# Side-chain swaps in a minibinder against a single-stranded DNA-binding protein

The target is a single-stranded DNA-binding protein from Chloroflexota, or possibly one domain of it.

Target sequence: MNKLILIGNLGRDPEMNYTQQGVAVTKFSLAVSRTSRSSTGERQTETEWFNITAWRQLAETCASYLKKGQKVYIEGRLQSRKYTDRNGVERTAYDVIANEMEMLTPKNQQPSDGGSDSYLNGPDDDGLGDLEDHPF

Starting binder sequence: GREEIRAIIRMLIRMLRALNDEIDFAYSRLYYAEQAPRRDGREIRRVKRRIERLEREYSRVKSILYAFLEENGLDPDDVKREYKHQ

Predicted structure:
């Protein structure tokens, strides 16, 4: 089983592109934080960053509705890849290939100044109908 | 009866979702394989063939589902709404 479930906040606005094959891809980073207390009672926060990739219809949905700082639920699979950094050192990168996305940000806590006064019953319920060859 | 029909629909939809997950996983593999500084042509061809096979399988399973819905007088749009988040 390869399943990953994340709840976190976007680090920046998503970036959508099309591959050479014309397939939509959207990428964004997700900050997942954990708060704990030290032995002295001081509040401590640990943050893990995840690279999220969405394909096809989910890519278009994410690019259309997600903005920097929004809290989202992501369900997907972890994919590793190897690359060589600029110093010639082989490294491993991890990408989360998203299968589902749900927006969790309440109206009055949107991180953006301007765009939050509309449509907060977001993409989690909405199929785009016949405009897309939507899978089940 | 109705219970058997619903069980078959759920099974076919689970198959379609699993195929979609595999297709997206393979698209991501292809994306980075094509951007590698030293492209591995054999790996790229293997992943492209895998995507083609998965897409054919998806089409086949989708055709089976739609034929089953028609045979049982069910509207695909109603079924999509019922199973959208399952």
């Amino acid at each position: 089983m390869n399943k990953l479930i994340l709840i976190g906040n976007l680090g920046r606005d998503p970036e959508m592109n099309y591959t050479q094959q014309g397939v939509a891809v959207t990428k964004f980073s997700l900050a997942v934080s954990r708060t704990s207390r030290s032995s002295t009672g001081e509040r401590q926060t640990e943050t893990e960053w995840f690279n999220i990739t969405a394909w096809r219809q989910l890519a278009e949905t994410c690019a259309s509705y997600l903005k920097k700082g929004q809290k989202v639920y992501i369900e997907g699979r972890l994919q590793s890849r190897k690359y060589t950094d600029r110093n010639g050192v082989e490294r491993t990168a991890y990408d989360v290939i998203a299968n589902e996305m749900e927006m969790l940000t309440p109206k009055n806590q949107q991180p953006s100044d301007g765009g939050s006064d509309s449509y907060l019953n977001g993409p989690d319920d909405d199929g785009l109908g016949d405009l897309e060859d939507h899978p089940f | 009866g109705r219970e058997e029909i619903r069980a078959i629909i759920r099974m076919l939809i689970r198959m379609l979702r699993a195929l979609n997950d595999e297709i997206d996983f393979a698209y991501s593999r292809l994306y980075y394989a094509e951007q590698a500084p030293r492209r591995d042509g054999r790996e790229i061809r293997r992943v492209k063939r895998r995507i083609e096979r998965l897409e054919r399988e998806y089409s086949r399973v989708k055709s089976i589902l739609y034929a089953f819905l028609e045979e049982n007088g069910l509207d695909p749009d109603d079924v999509k709404r019922e199973y959208k988040h399952q």

All structures and binding effects described here are computed, so however plausible, they remain unmeasured predictions.

## Step 1: E22D + Y66R

Binder Glu22, in helix 1, forms a salt bridge with target Arg77. Binder Tyr66, in helix 2, rests against Phe136 at the end of the target's tail.

The pair comes out ahead in the prediction and becomes the best design so far. The shorter Asp22 keeps the bridge, while Arg66 hydrogen-bonds to the target backbone from Leu131 to Asp133. The tail rearranges: Phe136 loses several partners, and binder Arg17 gains a salt bridge to target Asp126. Arginine plausibly suits this acidic stretch, but either swap could be responsible.

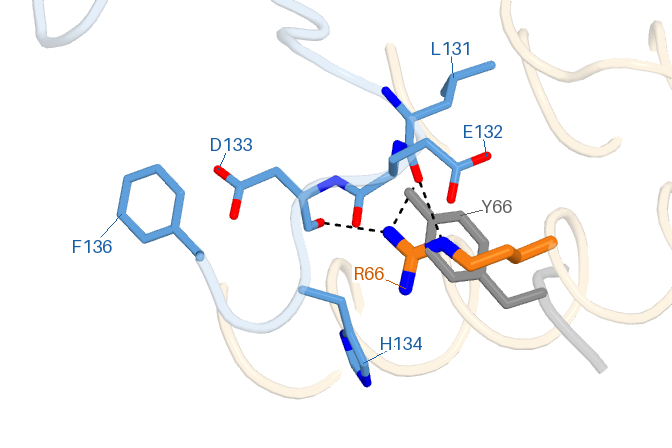
Y66R beside target Leu131 to His134 and Phe136, with the old side chain gray, the new one orange and target residues blue. These views use one predicted model apiece and draw its polar contacts as dashes; some don't hold up in repeat predictions, and the text doesn't count them.

## Step 2: D24N + K84R

Binder Asp24, in helix 1, lies against target Trp55 and pairs with the charge of Arg56. Binder Lys84, in the terminal loop, bridges to target Asp124.

These swaps are predicted to be harmless but bring no gain, and are not kept. Asn24 still touches Trp55 and hydrogen-bonds to Arg56, while Arg84 meets Asp124 without a salt bridge. Neither ionic pair seems essential.

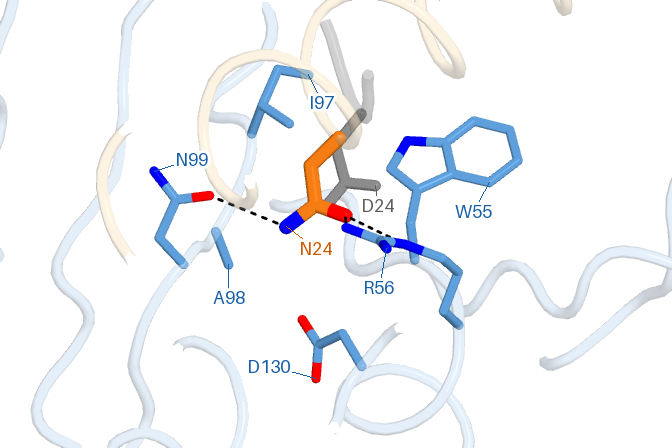
D24N near target Trp55, Arg56 and Asn99.

## Step 3: S28T + K84R

Binder Ser28, in helix 1, nestles against target Trp55 and Ile97 and hydrogen-bonds to Gln79. Binder Lys84 again starts out paired with target Asp124.

The predicted effect is strongly negative. Thr28 hydrogen-bonds to Trp55 instead of Gln79, and binder Phe25 and Arg29 lose some packing against the target's strands. Arg84 keeps the salt bridge and was tolerated in step 2, so suspicion falls on threonine's extra methyl group, which may crowd a tight site.

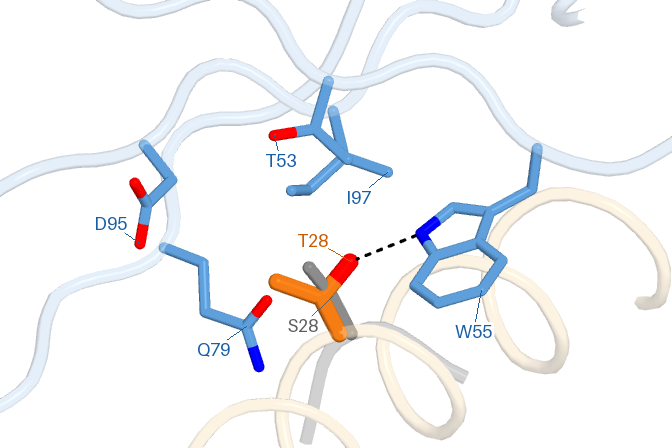
S28T among target Trp55, Gln79 and Ile97.

## Step 4: F25M + S28T

Binder Phe25, in helix 1, covers target Arg77, Leu78, Gln79 and Ile97. Nearby, binder Ser28 touches target Trp55, Gln79 and Ile97.

This design comes out behind in the prediction. Met25 retains most of the ring's contacts but misses Leu78, Thr28 again bonds to Trp55, and binder Arg29 disengages. A flexible methionine may cover the strands less well, though threonine could account for the loss by itself.

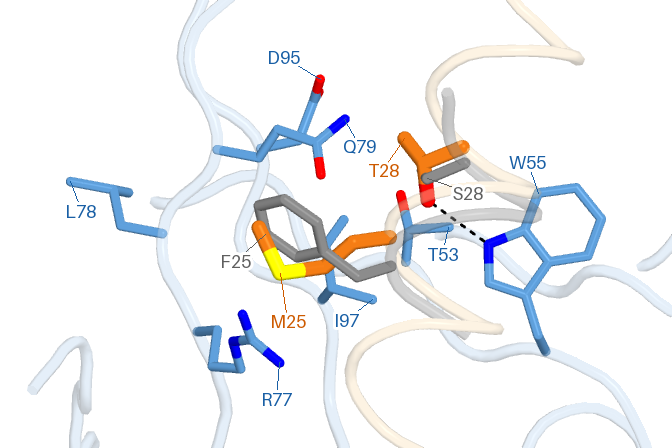
F25M + S28T with target Trp55, Arg77, Leu78, Gln79 and Ile97.

## Step 5: D21E + P76L

Binder Asp21, in helix 1, hydrogen-bonds to target Asn99. Binder Pro76, in helix 3, touches target Leu131 and Glu132.

The prediction barely moves, and the best design so far stands. The longer Glu21 reaches a salt bridge with target Lys3 but also approaches the like charge of Glu75, so attraction and repulsion may cancel. Leu76 retains the contact with Leu131.

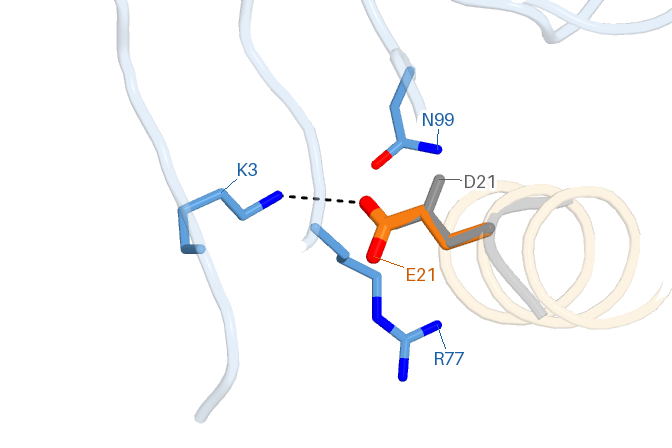
D21E near target Lys3, Arg77 and Asn99.

## Step 6: L65E + R66K

In helix 2, binder Leu65 touches target Leu131, and binder Arg66 bonds to the tail's backbone.

Replacing both is predicted to be harmless, with no benefit to carry forward. Neither Glu65 nor Lys66 holds a steady target contact. Losing so much at no apparent cost suggests that this grip on the tail contributes little.

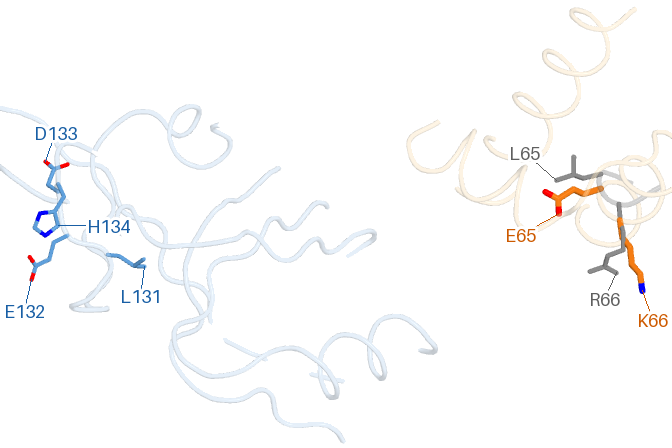
L65E + R66K beside target Leu131 to His134.

## Step 7: Y32N + E55K

Binder Tyr32, in helix 1, hydrogen-bonds to target Lys27 and leans on Arg81. Binder Glu55, in helix 2, has no lasting target partner.

The predicted effect is neutral, so neither swap stays. Asn32 keeps Arg81 but loses Lys27, and Lys55 touches target Leu131. The binder also shifts and trades contacts along the tail, which could mask a cost of removing the ring.

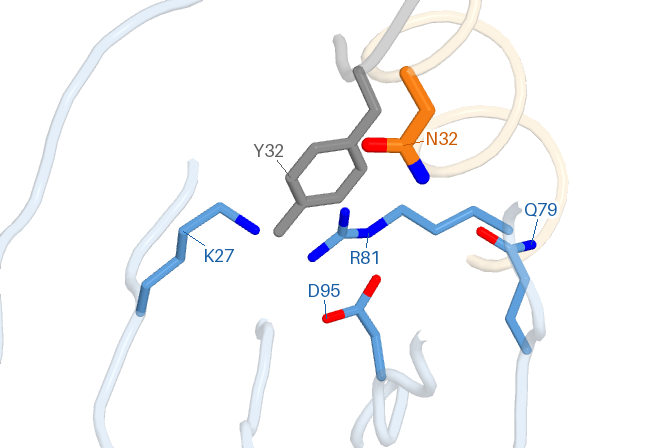
Y32N near target Lys27 and Arg81.

## Step 8: L16F + D22E

Binder Leu16, in helix 1, only grazes target Leu128. Binder Asp22 is paired with target Arg77.

Together the swaps are predicted to be harmful. Phe16 reaches target Pro135 and Phe136, and Glu22 keeps the bridge, but the binder shifts and its Arg17 and Asn20 lose their hold on the tail. Those same losses were tolerated in step 7, so they explain little. Since D22E reverses part of step 1, the shorter acid may fit better, although Phe16 could also be at fault.

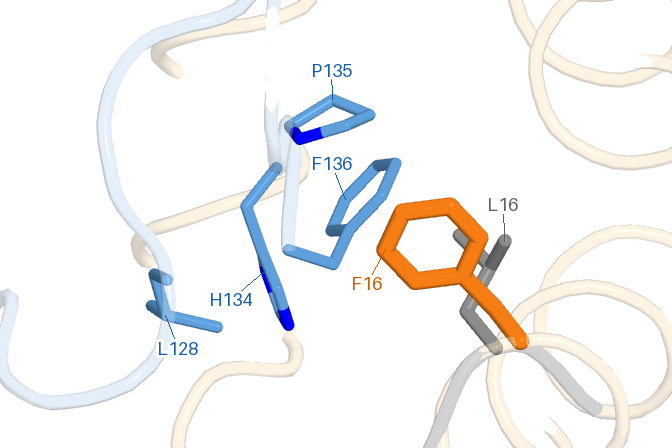
L16F with target Leu128, Pro135 and Phe136.

## Step 9: D21N + S59K

Binder Asp21 has its hydrogen bond to target Asn99, while binder Ser59, in helix 2, brushes target His134 and Phe136.

This pair comes out level in the prediction and is set aside. Asn21 touches Asn99 without bonding to it, and Lys59 finds no stable partner. Position 21 appears to need neither the charge nor that bond.

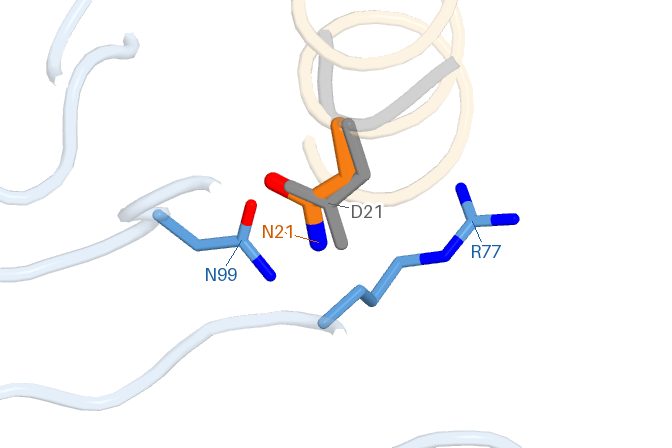
D21N between target Arg77 and Asn99.

## Step 10: F25R + E34L

Binder Phe25 spans target Arg77 to Gln79 and Ile97. Binder Glu34, late in helix 1, hydrogen-bonds to target Gln21.

The combination is predicted to be very harmful. Arg25 retains only Arg77, placing positive charge beside positive charge, and binder Asp22 loses its bridge to that residue, though Asp21 gains one. Leu34 has no polar side-chain group to offer Gln21. Repulsion and lost packing at position 25 are the likelier cause, but the swaps are not separated.

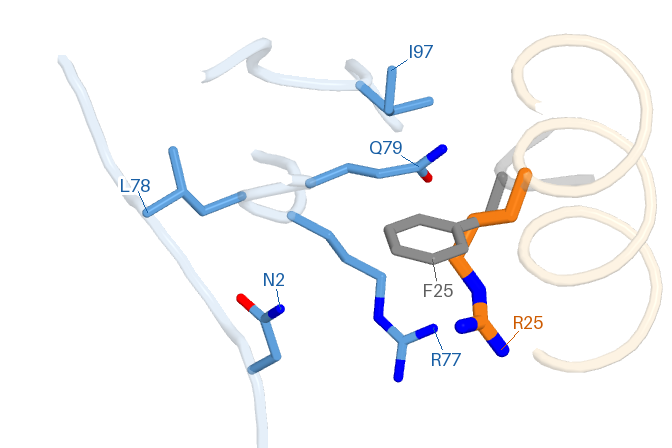
F25R against target Arg77, Leu78, Gln79 and Ile97.

## Step 11: R29G + D77L

Binder Arg29, in helix 1, lies along target Gln79 and hydrogen-bonds to the backbone of Ser80. Binder Asp77, in helix 3, sits near the like charge of target Asp130.

Here the predicted effect is negative. Gly29 scarcely reaches Gln79, and Leu77 only skims target Glu132. The lost arginine contacts, perhaps with glycine's tendency to loosen a helix, may outweigh any relief of repulsion.

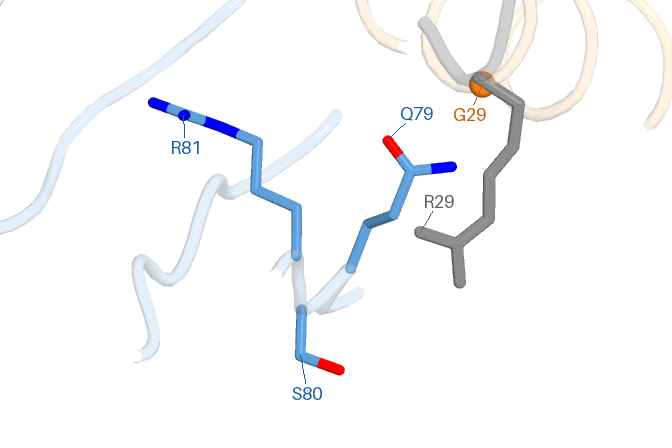
R29G beside target Gln79, Ser80 and Arg81.

## Step 12: K62Y + R66K

Both helix 2 residues bond to the tail's backbone: binder Lys62 at target Asp130, and binder Arg66 from target Leu131 to Asp133.

The change is predicted to be harmless, yet no improvement, and is dropped. Tyr62 settles against target Pro135 and Phe136, Lys66 lets go, and the binder shifts so that its Ile13 and Leu16 meet Phe136. The tail seems to have several comparable resting places.

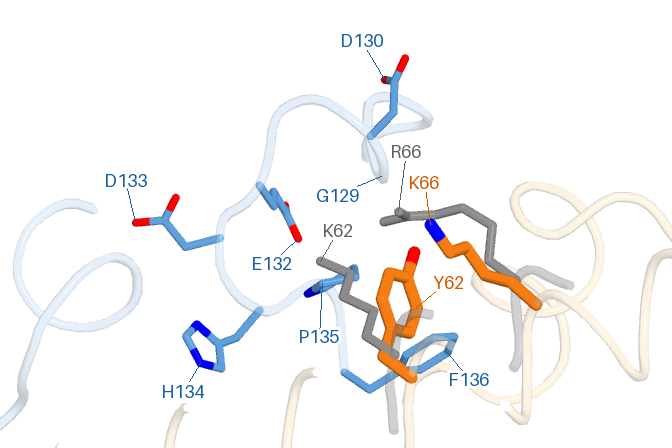
K62Y + R66K along target Gly129, Asp130 and Glu132 to Phe136.

## Step 13: Y32L + E34M

Binder Tyr32 contacts target Lys27 and Arg81, and binder Glu34 bonds to target Gln21.

The prediction puts this variant behind. Leu32 touches target Gln79 and Arg81, but neither nonpolar replacement preserves its predecessor's hydrogen bond, and binder Phe25 loses its backbone bond to Gln79. Because step 7 tolerated losing the Lys27 bond, the trouble may lie at position 34 or in how leucine seats the helix.

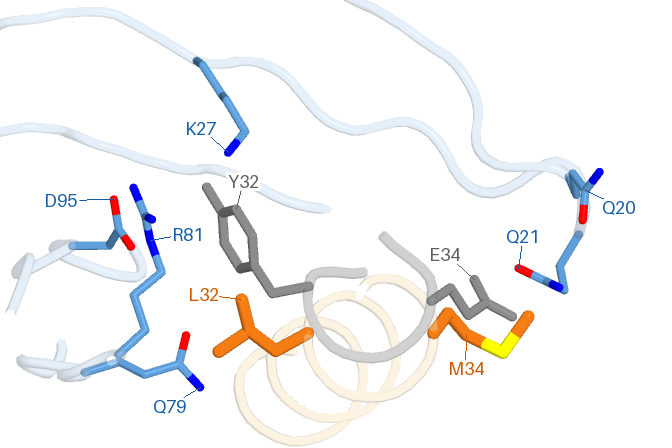
Y32L + E34M near target Gln21, Lys27, Gln79 and Arg81.

## Step 14: R66S + D77S

Binder Arg66 holds the tail's backbone, and binder Asp77 lies close to target Asp130.

No real difference is predicted, and the best design so far is retained. Neither serine engages the target steadily, while binder Leu65, Leu69 and Pro76 gather around target Phe136. Arg66 again looks dispensable, hinting that step 1 owed more to Asp22 or to removing tyrosine.

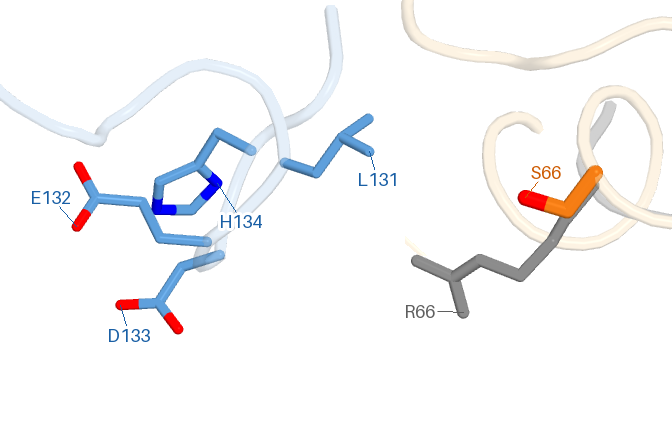
R66S beside target Leu131 to His134.

## Step 15: R29E + E34R

Binder Arg29 contacts target Gln79 and Ser80, while binder Glu34 bonds to target Gln21.

Exchanging these charges has a negative predicted effect. Arg34 preserves a hydrogen bond to Gln21, whereas Glu29 loses Ser80 and hardly meets Gln79. As in step 11, this points tentatively to the loss of Arg29.

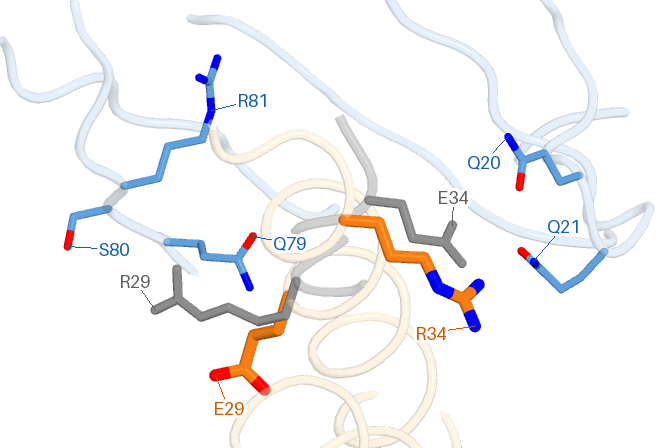
R29E + E34R with target Gln21, Gln79 and Ser80.

## Step 16: D21A + D24N

Binder Asp21 hydrogen-bonds to target Asn99. A helical turn away, binder Asp24 touches target Trp55 and bridges to Arg56.

Removing both charges is predicted to be helpful, and this becomes the best design so far. Ala21 tucks against target Arg77. Asn24 keeps Trp55 and hydrogen-bonds to target Arg56, Asn99 and the backbone of Ala98. Unlike aspartate, asparagine can donate side-chain hydrogen bonds as well as accept them. D24N brought no gain in step 2, so the small alanine may be what frees Asn99 for its new partner.

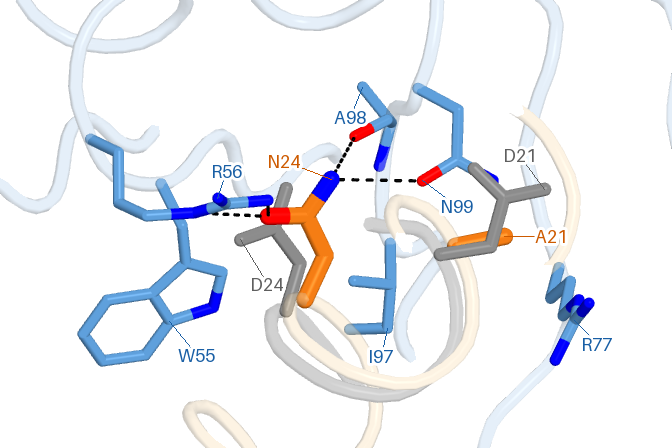
D21A + D24N among target Trp55, Arg56, Arg77, Ala98 and Asn99.

## Step 17: S28T + E82K

Binder Ser28 now touches target Trp55 and Ile97. Binder Glu82, in helix 3, makes no steady target contact.

The swaps come out behind in the prediction. Thr28 adds a hydrogen bond to Trp55 and a contact with target Gln79, while Lys82 stays unengaged. Every design carrying Thr28 has fallen behind, which suggests that its branched shape fits poorly despite the added contacts.

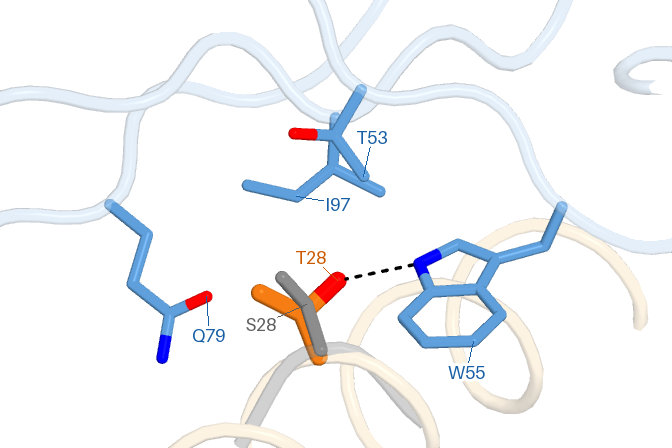
S28T with target Thr53, Trp55, Gln79 and Ile97.

## Step 18: Y58F + K84H

Binder Tyr58, in helix 2, hydrogen-bonds to the backbone of target Leu128. Binder Lys84 now only brushes target Glu100 and Asp126.

The predicted effect is negligible, and the swaps are left out. Phe58 trades the hydrogen bond for packing against target Leu131 and Pro135, apparently an even exchange. His84 remains at the fringe of the interface.

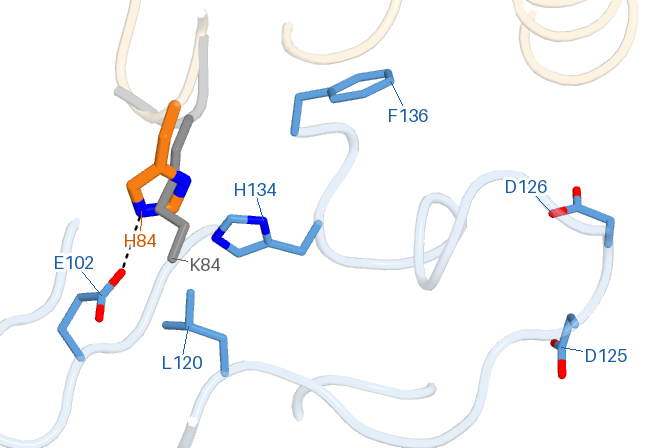
K84H near target Glu102, Asp126 and Phe136.

## Step 19: L65F + K84R

Binder Leu65 now has no stable target contact, and binder Lys84 has only glancing ones.

This pair is predicted to be harmless without helping, so it is not adopted. Phe65 also stays clear of the target, while Arg84 bridges to target Asp124. An exposed salt bridge to a mobile tail probably adds little.

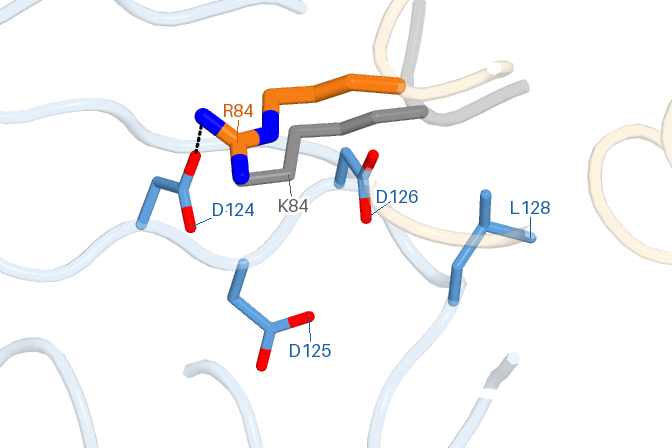
K84R near target Asp124, Asp125 and Asp126.

## The best design overall

The design from step 16 carries D21A + E22D + D24N + Y66R. It comes out far ahead of the start in the prediction, and its interface is modelled with confidence.

Final binder sequence: GREEIRAIIRMLIRMLRALNADINFAYSRLYYAEQAPRRDGREIRRVKRRIERLEREYSRVKSILRAFLEENGLDPDDVKREYKHQ

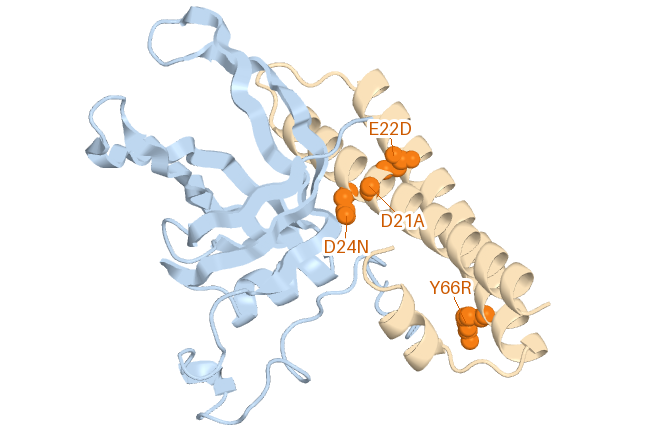
The final complex, with the target pale blue, the binder pale orange and the side chains that differ from the start as orange spheres.

## What this target wants from a binder

The predictions favor an interface carried by binder helix 1, laid across target Trp55, Arg56, Arg77, Gln79 and Ile97 to Asn99. Since all swaps came in pairs, the preferences at single positions are inferences.

They favor a small alanine at binder position 21 together with asparagine at 24, a short acid at 22 facing target Arg77, phenylalanine at 25 and a compact serine at 28. Arginine at 29 looks worth keeping, although its contacts are not steady in the final model, as does a hydrogen-bonding side chain at 34 for target Gln21. Binder Asn20, Ile23, Tyr27 and Tyr31 also line the interface but were never varied.

The predictions disfavor threonine at 28, positive charge at 25, glycine or glutamate at 29, and nonpolar replacements at 32 and 34 together. Contacts from helices 2 and 3 to the target's acidic tail mostly come and go with little predicted effect, so the fit of helix 1 against the folded strands deserves priority.